# Tuning a minibinder against an anti-sigma factor antagonist

The target is an anti-sigma factor antagonist from an Acidobacteriota bacterium, possibly a single domain of the protein. The binder is a helical miniprotein of 65 residues. All structures and changes in binding described here are computed, and none has been measured.

Target sequence: MRIKQRTSGPVVILDLDGRMTRNDGFGTVKAAVAPLLKQGHSQLLLNMANVTYMDSTGIGELVSVFITTRNNHGKLKLVNLTDRMRELFEVAKLVHVFEVFDDEADALQSF

Starting binder sequence: SFFDFSILEIQFLTVYTLLYIEKGGEVKEEEFLEELRRRGASEEEVERGRRFFRENEEEIKKWFQ

Structure prediction before any mutation:
């Protein structure tokens, strides 16, 4: 897992690239988000366009990061789920947990 | 550990998370099981949910700190 950071106004965008699994960068997303929350960033957008696979470890990390952001009075949103990840999210009922967008501009305007 | 969760166990994690959000904090075992029943879980699924809760609650609480 590799992460590139961008900004758009008050929103910090994290471009996730790779797999979210036990053996591939577990803790990487949380390590990127934790200092942003400490610095007072409260509007976080995860770009999932290049997230090709998640196992249960990756799902757990994503849920953990979402809850931690919420507990720090921030908002975390997702954009650009692949068809495969959207199917996983629907089967796992995760669409009831996360706000998911198909377009970055729409996600940015929703904050 | 949640590293080897089945789809059903991921759905249990989802239910736990939604209850955590609704309550603004800690989820008790009886509340979790009652929510599973409300969602139409079979007796077998409720018992699997009980095991999931007992085996994983402490680790999940650490995530949510």
């Amino acid at each position: 897992m590799r992460i590139k950071q961008r900004t758009s106004g008050p929103v910090v965008i994290l471009d996730l690239d790779g797999r979210m699994t036990r053996n591939d960068g577990f803790g990487t997303v949380k390590a990127a988000v934790a200092p942003l929350l400490k610095q007072g960033h409260s509007q976080l957008l995860l770009n999932m366009a290049n997230v090709t696979y998640m196992d249960s470890t990756g799902i757990g990390e994503l849920v953990s990061v979402f809850i931690t952001t919420r507990n720090n009075h921030g908002k975390l949103k997702l954009v650009n789920l692949t068809d495969r990840m959207r199917e996983l999210f629907e089967v796992a009922k995760l669409v009831h947990v996360f706000e998911v967008f198909d377009d970055e501009a729409d996600a940015l305007q929703s904050f | 550990s949640f590293f080897d969760f089945s789809i059903l166990e991921i759905q249990f994690l989802t239910v736990y998370t939604l209850l955590y959000i609704e309550k603004g904090g800690e989820v008790k075992e009886e509340e979790f099981l009652e929510e599973l029943r409300r969602r139409g879980a079979s007796e077998e699924e409720v018992e699997r949910g009980r095991r999931f809760f007992r085996e994983n609650e402490e680790e999940i609480k650490k995530w949510f700190q």

The binder lies across a largely helical face of the target. In its N-terminal loop, F2 rests on target T57 and G60, while the backbones of F3 and F5 hydrogen-bond to target S56.

Helix 1 supplies most of the contacts. Binder I7 meets target V91, I10 meets target S56 and I59, and Q11 and T14 hydrogen-bond to the target backbone at V91 and A92. Further along, binder T17, L18, Y20 and I21 cover a mostly nonpolar patch formed by target V63, F66, I67, R70, H96 and V97. From helix 3, W63 sits against target G60 and S64, and F64 against target V63 and I67.

Each variant is made from the best design so far, called the template, and compared with it. Mutations always refer to binder residues.

## W63→L

Replacing W63 with leucine is predicted to strengthen binding. The tryptophan lies on target G60 and S64, with a backbone hydrogen bond to S64. Leucine gives up the G60 contact, keeps both interactions with S64 and adds a backbone hydrogen bond to target K30. A compact side chain may settle against this helix more easily than a broad indole ring. This variant becomes the template.

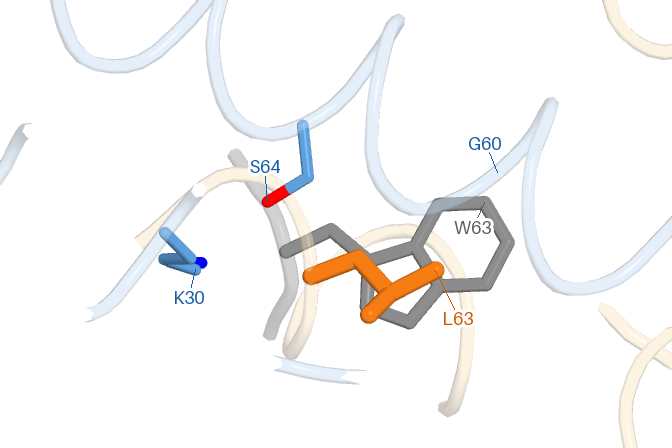
W63→L beside target K30, G60 and S64, with the old side chain in gray, the new one in orange and target residues in blue. These views use one predicted model apiece and draw its polar contacts as dashes; a bond that most other predictions lack is treated as absent in the text.

## F5→W

With F5→W, predicted binding is essentially unchanged. Tryptophan preserves the loop's backbone hydrogen bond to target S56, although it does not rest on that serine as phenylalanine does. A bond made through the main chain can survive a change of side chain, which may explain the tolerance. The template keeps F5.

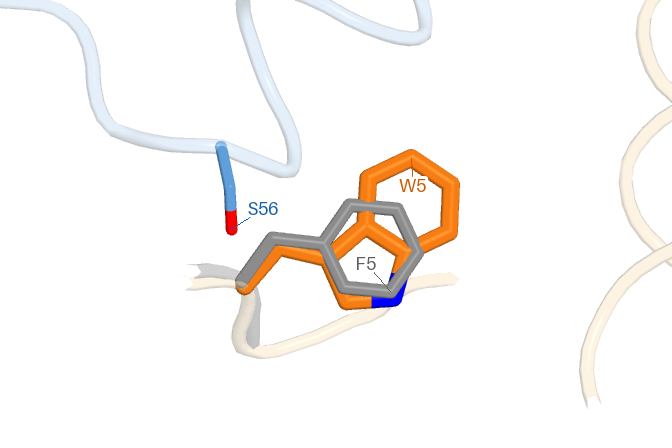
F5→W near target S56.

## I10→Y + Q65→E

The variant I10→Y + Q65→E scores below the template. I10 fits against target S56, I59 and A92. Tyrosine retains these contacts, reaches target L88 and hydrogen-bonds to the backbone of S56. Meanwhile, binder F3 and F5 lose their backbone hydrogen bonds to S56, and F3 comes off target T57.

Position 65 only grazes target K30 and T68 with either residue. The likelier explanation is that tyrosine makes its new contacts at the loop's expense, though the mutations are not tested separately. Neither is kept.

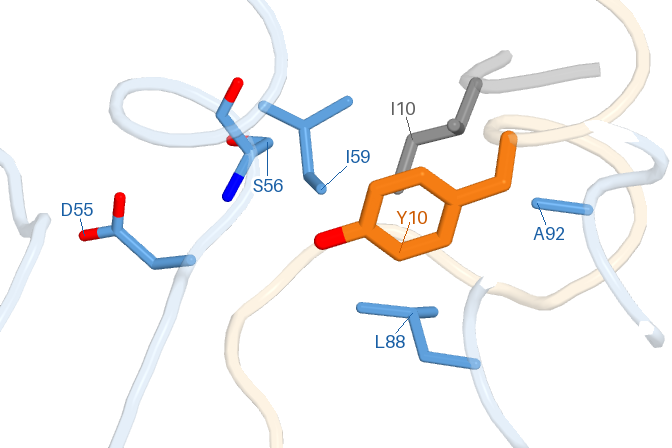
I10→Y among target D55, S56, I59, L88 and A92.

## F64→L

F64→L brings a predicted loss. Phenylalanine covers target V63 and I67 and makes a backbone hydrogen bond to target N71, whereas the leucine variant cannot be placed reliably on the target. Leucine is also hydrophobic, so its shorter, branched shape may be the difficulty. F64 stays.

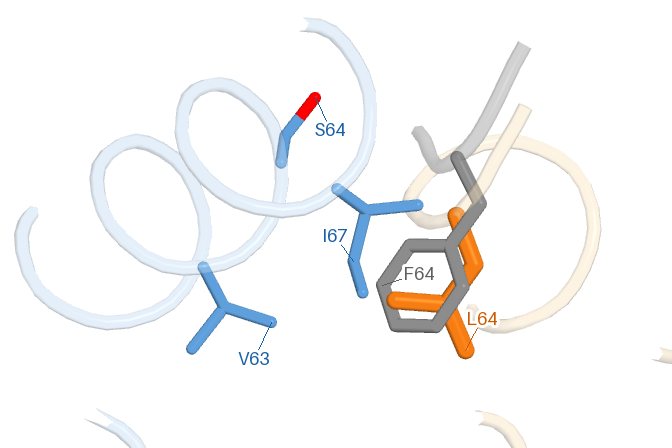
F64→L near target V63, S64 and I67.

## F2→L + F5→W

Predicted binding is stronger with F2→L + F5→W. In the template, F2 has only a glancing contact with target T57, and leucine lightly brushes S56 and T57. W5 again holds the backbone hydrogen bond to target S56, and binder L13 gains a contact with target V63.

Because F5→W alone makes little difference, the gain points to L2, either by itself or together with W5. The smaller residue may let the binder seat more closely. Both mutations enter the template.

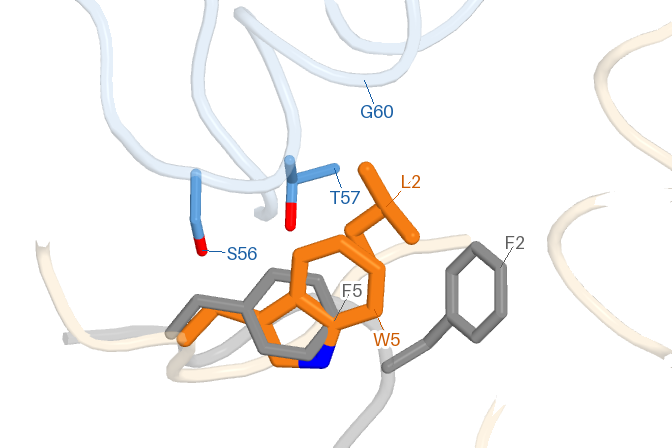
F2→L + F5→W beside target S56, T57 and G60.

## F3→M + I21→D

Together, F3→M + I21→D are predicted to weaken binding greatly. F3 leans on target R22, while methionine scarcely reaches target S56. I21 nestles among target F66, I67 and R70. Aspartate stays on F66 and forms a salt bridge with R70, but loses I67, and the binder shifts position.

A salt bridge is thus no guarantee of a gain. Placing a charge against a nonpolar patch is probably costly, although the loop mutation may share responsibility. The template is unchanged.

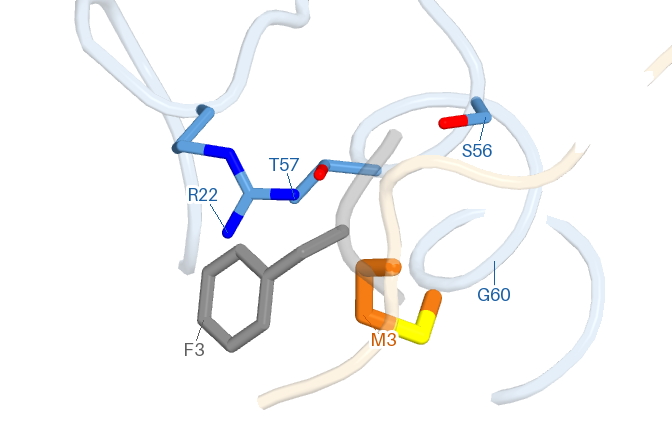
F3→M with target R22, S56, T57 and G60.

## T14→L + T17→Q

The pair T14→L + T17→Q scores far below the template. T14 hydrogen-bonds to the backbone of target A92 and lies against K93, while T17 fits against target V63, I67 and V97. The variant has no dependable bound structure. Leucine lacks threonine's hydroxyl, and glutamine brings a longer polar side chain to a hydrophobic surface, so either could be responsible. Both threonines remain.

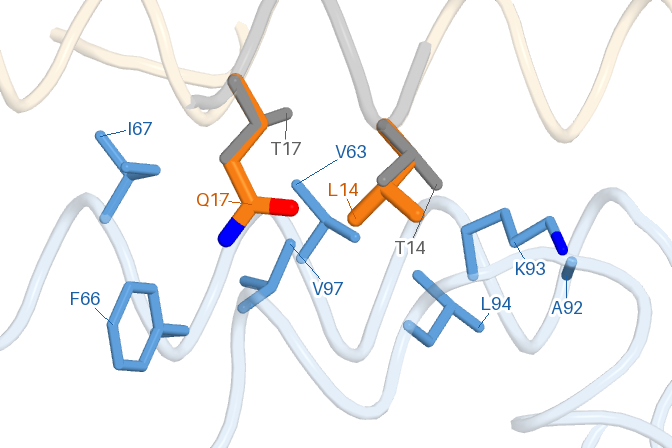
T14→L + T17→Q laid onto the template's pose, near target V63, F66, I67, A92, K93, L94 and V97.

## L13→F + F64→M

L13→F + F64→M gives a large predicted gain. L13 touches target V63, and phenylalanine extends that contact to G60. Glycine has no side chain, so it leaves a shallow space on the helix that a flat ring can cover. At position 64, methionine relinquishes target V63 but keeps I67 and the backbone hydrogen bond to N71. Binder L63 gains target G60, while T17 loses target I67.

The two mutations may be complementary, with a ring arriving over V63 from helix 1 as another withdraws from helix 3. Their separate contributions are unknown, and both are carried forward.

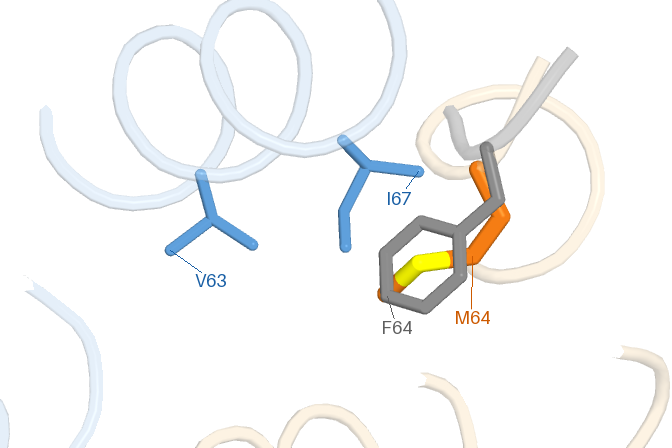
F64→M beside target V63 and I67.

## K62→E + M64→F

With K62→E + M64→F, predicted binding is weaker. Position 62 has no stable target contact as either lysine or glutamate. The restored F64 regains target V63 but lacks the backbone hydrogen bond to N71. Binder L63 gains a backbone hydrogen bond to target K30, yet L2 leaves target R22 and F3 leaves target S56 and G60.

Rings at both 13 and 64 may compete for space around target V63, though the charge reversal could also matter. The template retains K62 and M64.

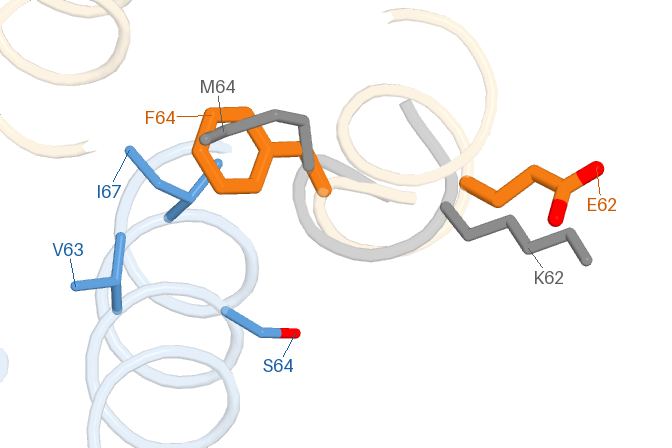
K62→E + M64→F, with target V63, S64 and I67.

## I7→L

The single mutation I7→L scores far below the template. Isoleucine rests on target V91, and leucine touches both V91 and A92. The two isomers branch at different carbons, but the contacts do not explain so large a loss. I7 is retained.

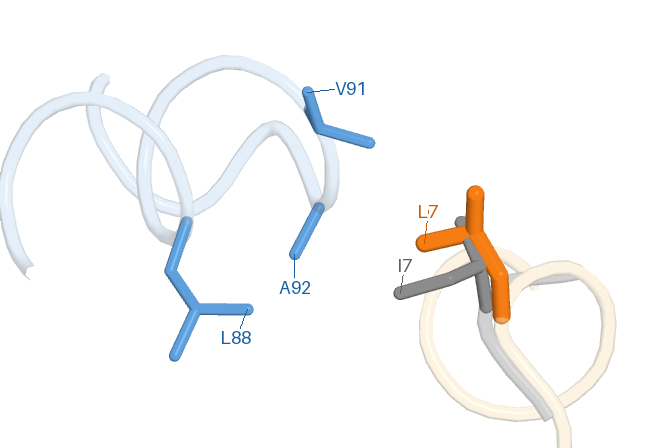
I7→L near target L88, V91 and A92.

## S6→N + I7→L

S6→N + I7→L is predicted to weaken binding. Neither serine nor asparagine at position 6 holds a lasting target contact, and L7 lies on target V91 as I7 does. Binder W5 loses the packing it makes against target S56 in the current template. The loss is milder than with I7→L alone, for no clear structural reason. Neither mutation is adopted.

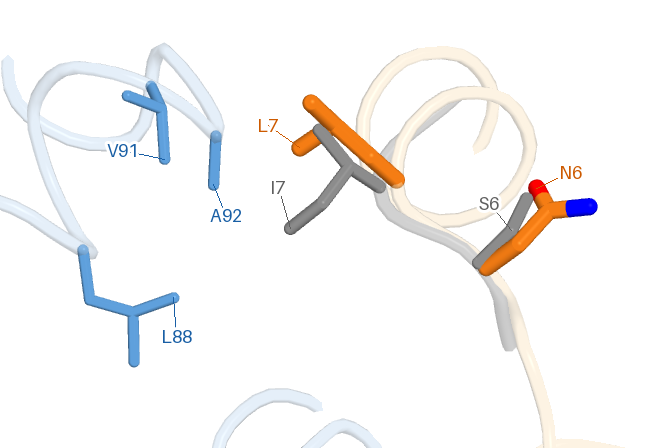
S6→N + I7→L, with target L88, V91 and A92.

## I7→L + I21→M

The variant I7→L + I21→M scores about level with the template. L7 again contacts target V91. Methionine at 21 keeps target F66 and R70, including the backbone hydrogen bond to R70, but gives up I67, which binder T17 now touches.

Since I7→L alone is unfavorable, M21 may compensate for it, although I21→M is never tested by itself. With no net gain, the template stays as it is.

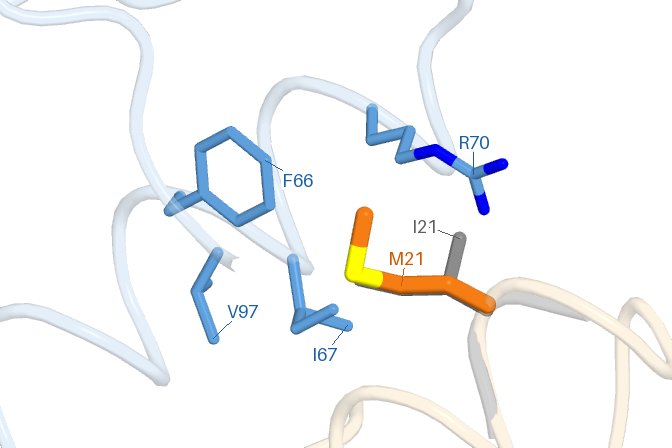
I21→M among target F66, I67, R70 and V97.

## Y20→M

A large predicted loss follows Y20→M. Both side chains lie against target I67, but the variant loses binder L2's contact with target R22 and binder Q65's backbone hydrogen bond to target T68. These changes at opposite ends of the chain suggest that the rigid ring helps hold the binder in position. Y20 stays.

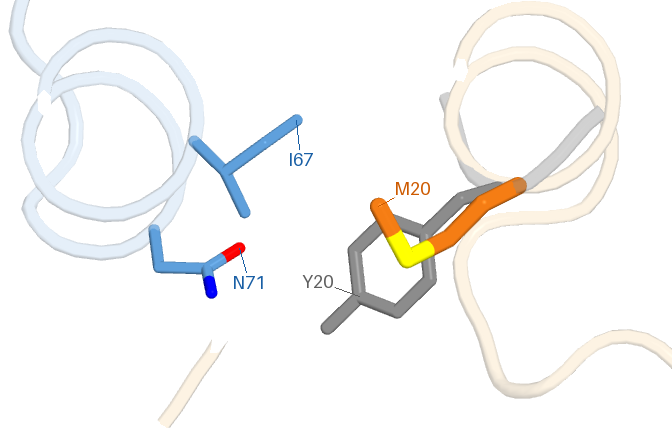
Y20→M beside target I67 and N71.

## T14→Y + L63→Q

Predicted binding is much weaker for T14→Y + L63→Q. In the template, T14 bonds to the backbone of target A92, and L63 covers target G60 and S64. The variant yields no trustworthy pose. Tyrosine may be too long to reproduce threonine's hydrogen bond, and glutamine makes a nonpolar contact polar. Their effects cannot be separated, and both are discarded.

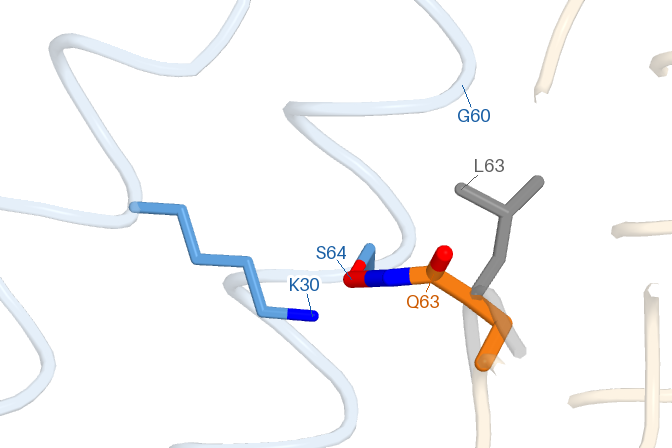
L63→Q near target K30, G60 and S64.

## L2→F + M64→E

Combining L2→F + M64→E scores far below the template. L2 normally contacts target R22, and M64 lies on target I67, but this variant's placement is uncertain. A carboxylate is a poor partner for isoleucine, and the ring at position 2 undoes part of an earlier predicted gain. Either may contribute, and neither is kept.

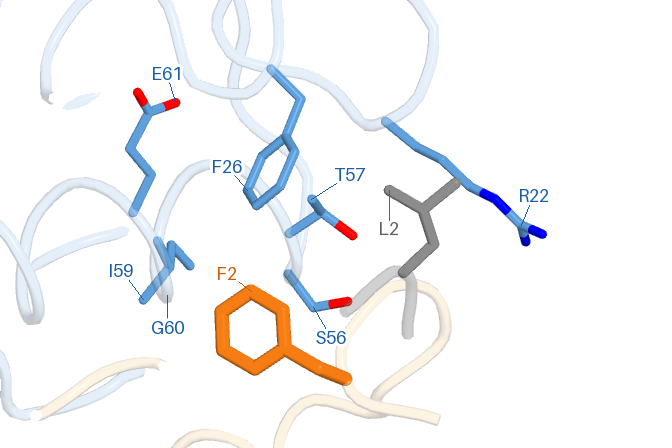
L2→F laid onto the template's pose, near target R22, F26, S56, T57, I59, G60 and E61.

## L2→Y

On its own, L2→Y is predicted to weaken binding sharply. Leucine sits against target R22, whereas tyrosine loses that contact and only skims target T57. Together with the phenylalanine variants, this suggests that an aromatic ring fits poorly here. L2 remains.

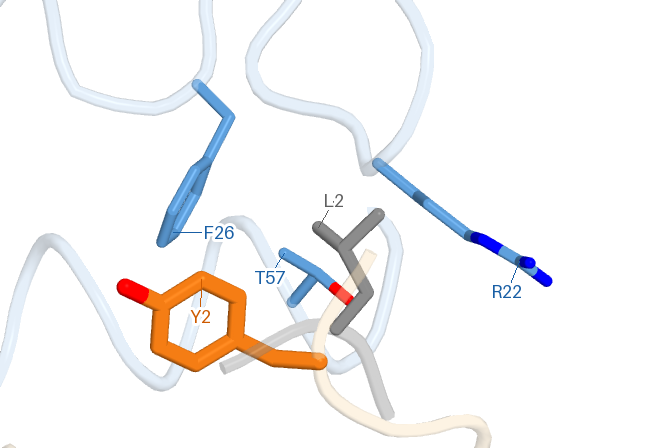
L2→Y with target R22, F26 and T57.

## T14→D + L63→F

T14→D + L63→F produces a large predicted loss. T14's hydrogen bond to target A92 and L63's contacts with target G60 and S64 give way to a complex that cannot be modelled with confidence. Charged aspartate cannot donate a hydrogen bond as threonine can, and phenylalanine returns bulk to a position where leucine outscores tryptophan. Both explanations are plausible, and the template is unchanged.

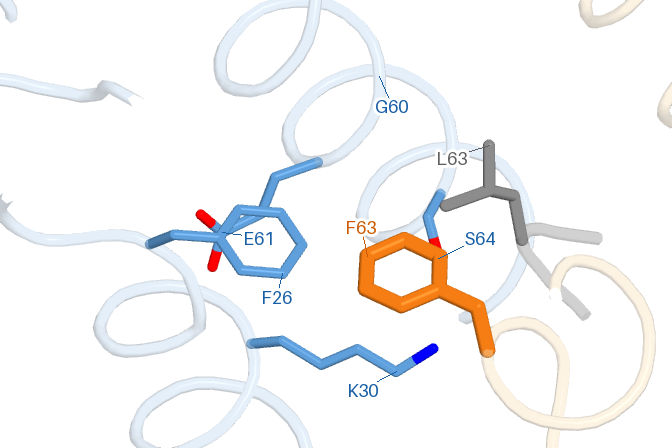
L63→F near target F26, K30, G60, E61 and S64.

## The resulting design

The best design carries F2→L + F5→W + L13→F + W63→L + F64→M. Its interface is modelled with confidence, and its predicted binding is far stronger than that of the starting design.

Final binder sequence: SLFDWSILEIQFFTVYTLLYIEKGGEVKEEEFLEELRRRGASEEEVERGRRFFRENEEEIKKLMQ

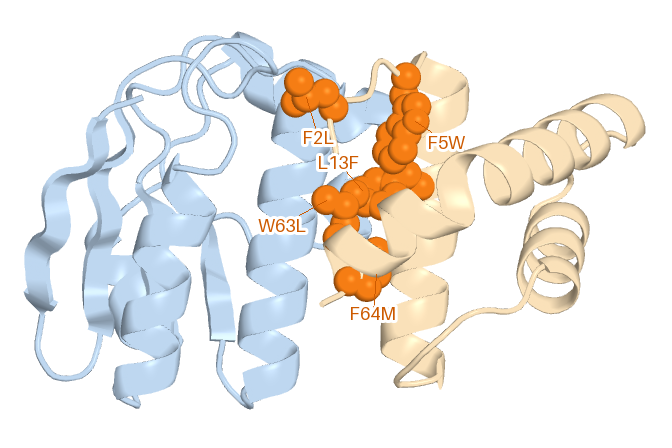
The final complex, with the target in pale blue, the binder in pale orange and side chains that differ from the start as orange spheres.

## What this target wants from a binder

The predictions favor closely fitted, mostly hydrophobic coverage of the target helix bearing G60, V63 and I67. On the binder, this means aromatic rings at 13 and 20, leucine at 63, methionine at 64 alongside F13, and a nonpolar residue at 21 against target F66 and R70.

Along the neighboring target surface from V91 to V97, the predictions favor keeping I7 and the small threonines at 14 and 17, although the threonines are changed only in double mutants. Binder Q11 and L18 also contact this stretch but are untested. In the N-terminal loop, the preferred arrangement has leucine at 2 against target R22, with F3 and an aromatic residue at 5 making backbone hydrogen bonds to target S56.

The predictions argue against rings at binder position 2 and tryptophan at 63. With less certainty, they also disfavor tyrosine at 10, replacements for T14, and charged or amide side chains at 17, 21, 63 and 64. An added hydrogen bond or salt bridge appears to be worth little if the surrounding fit is lost.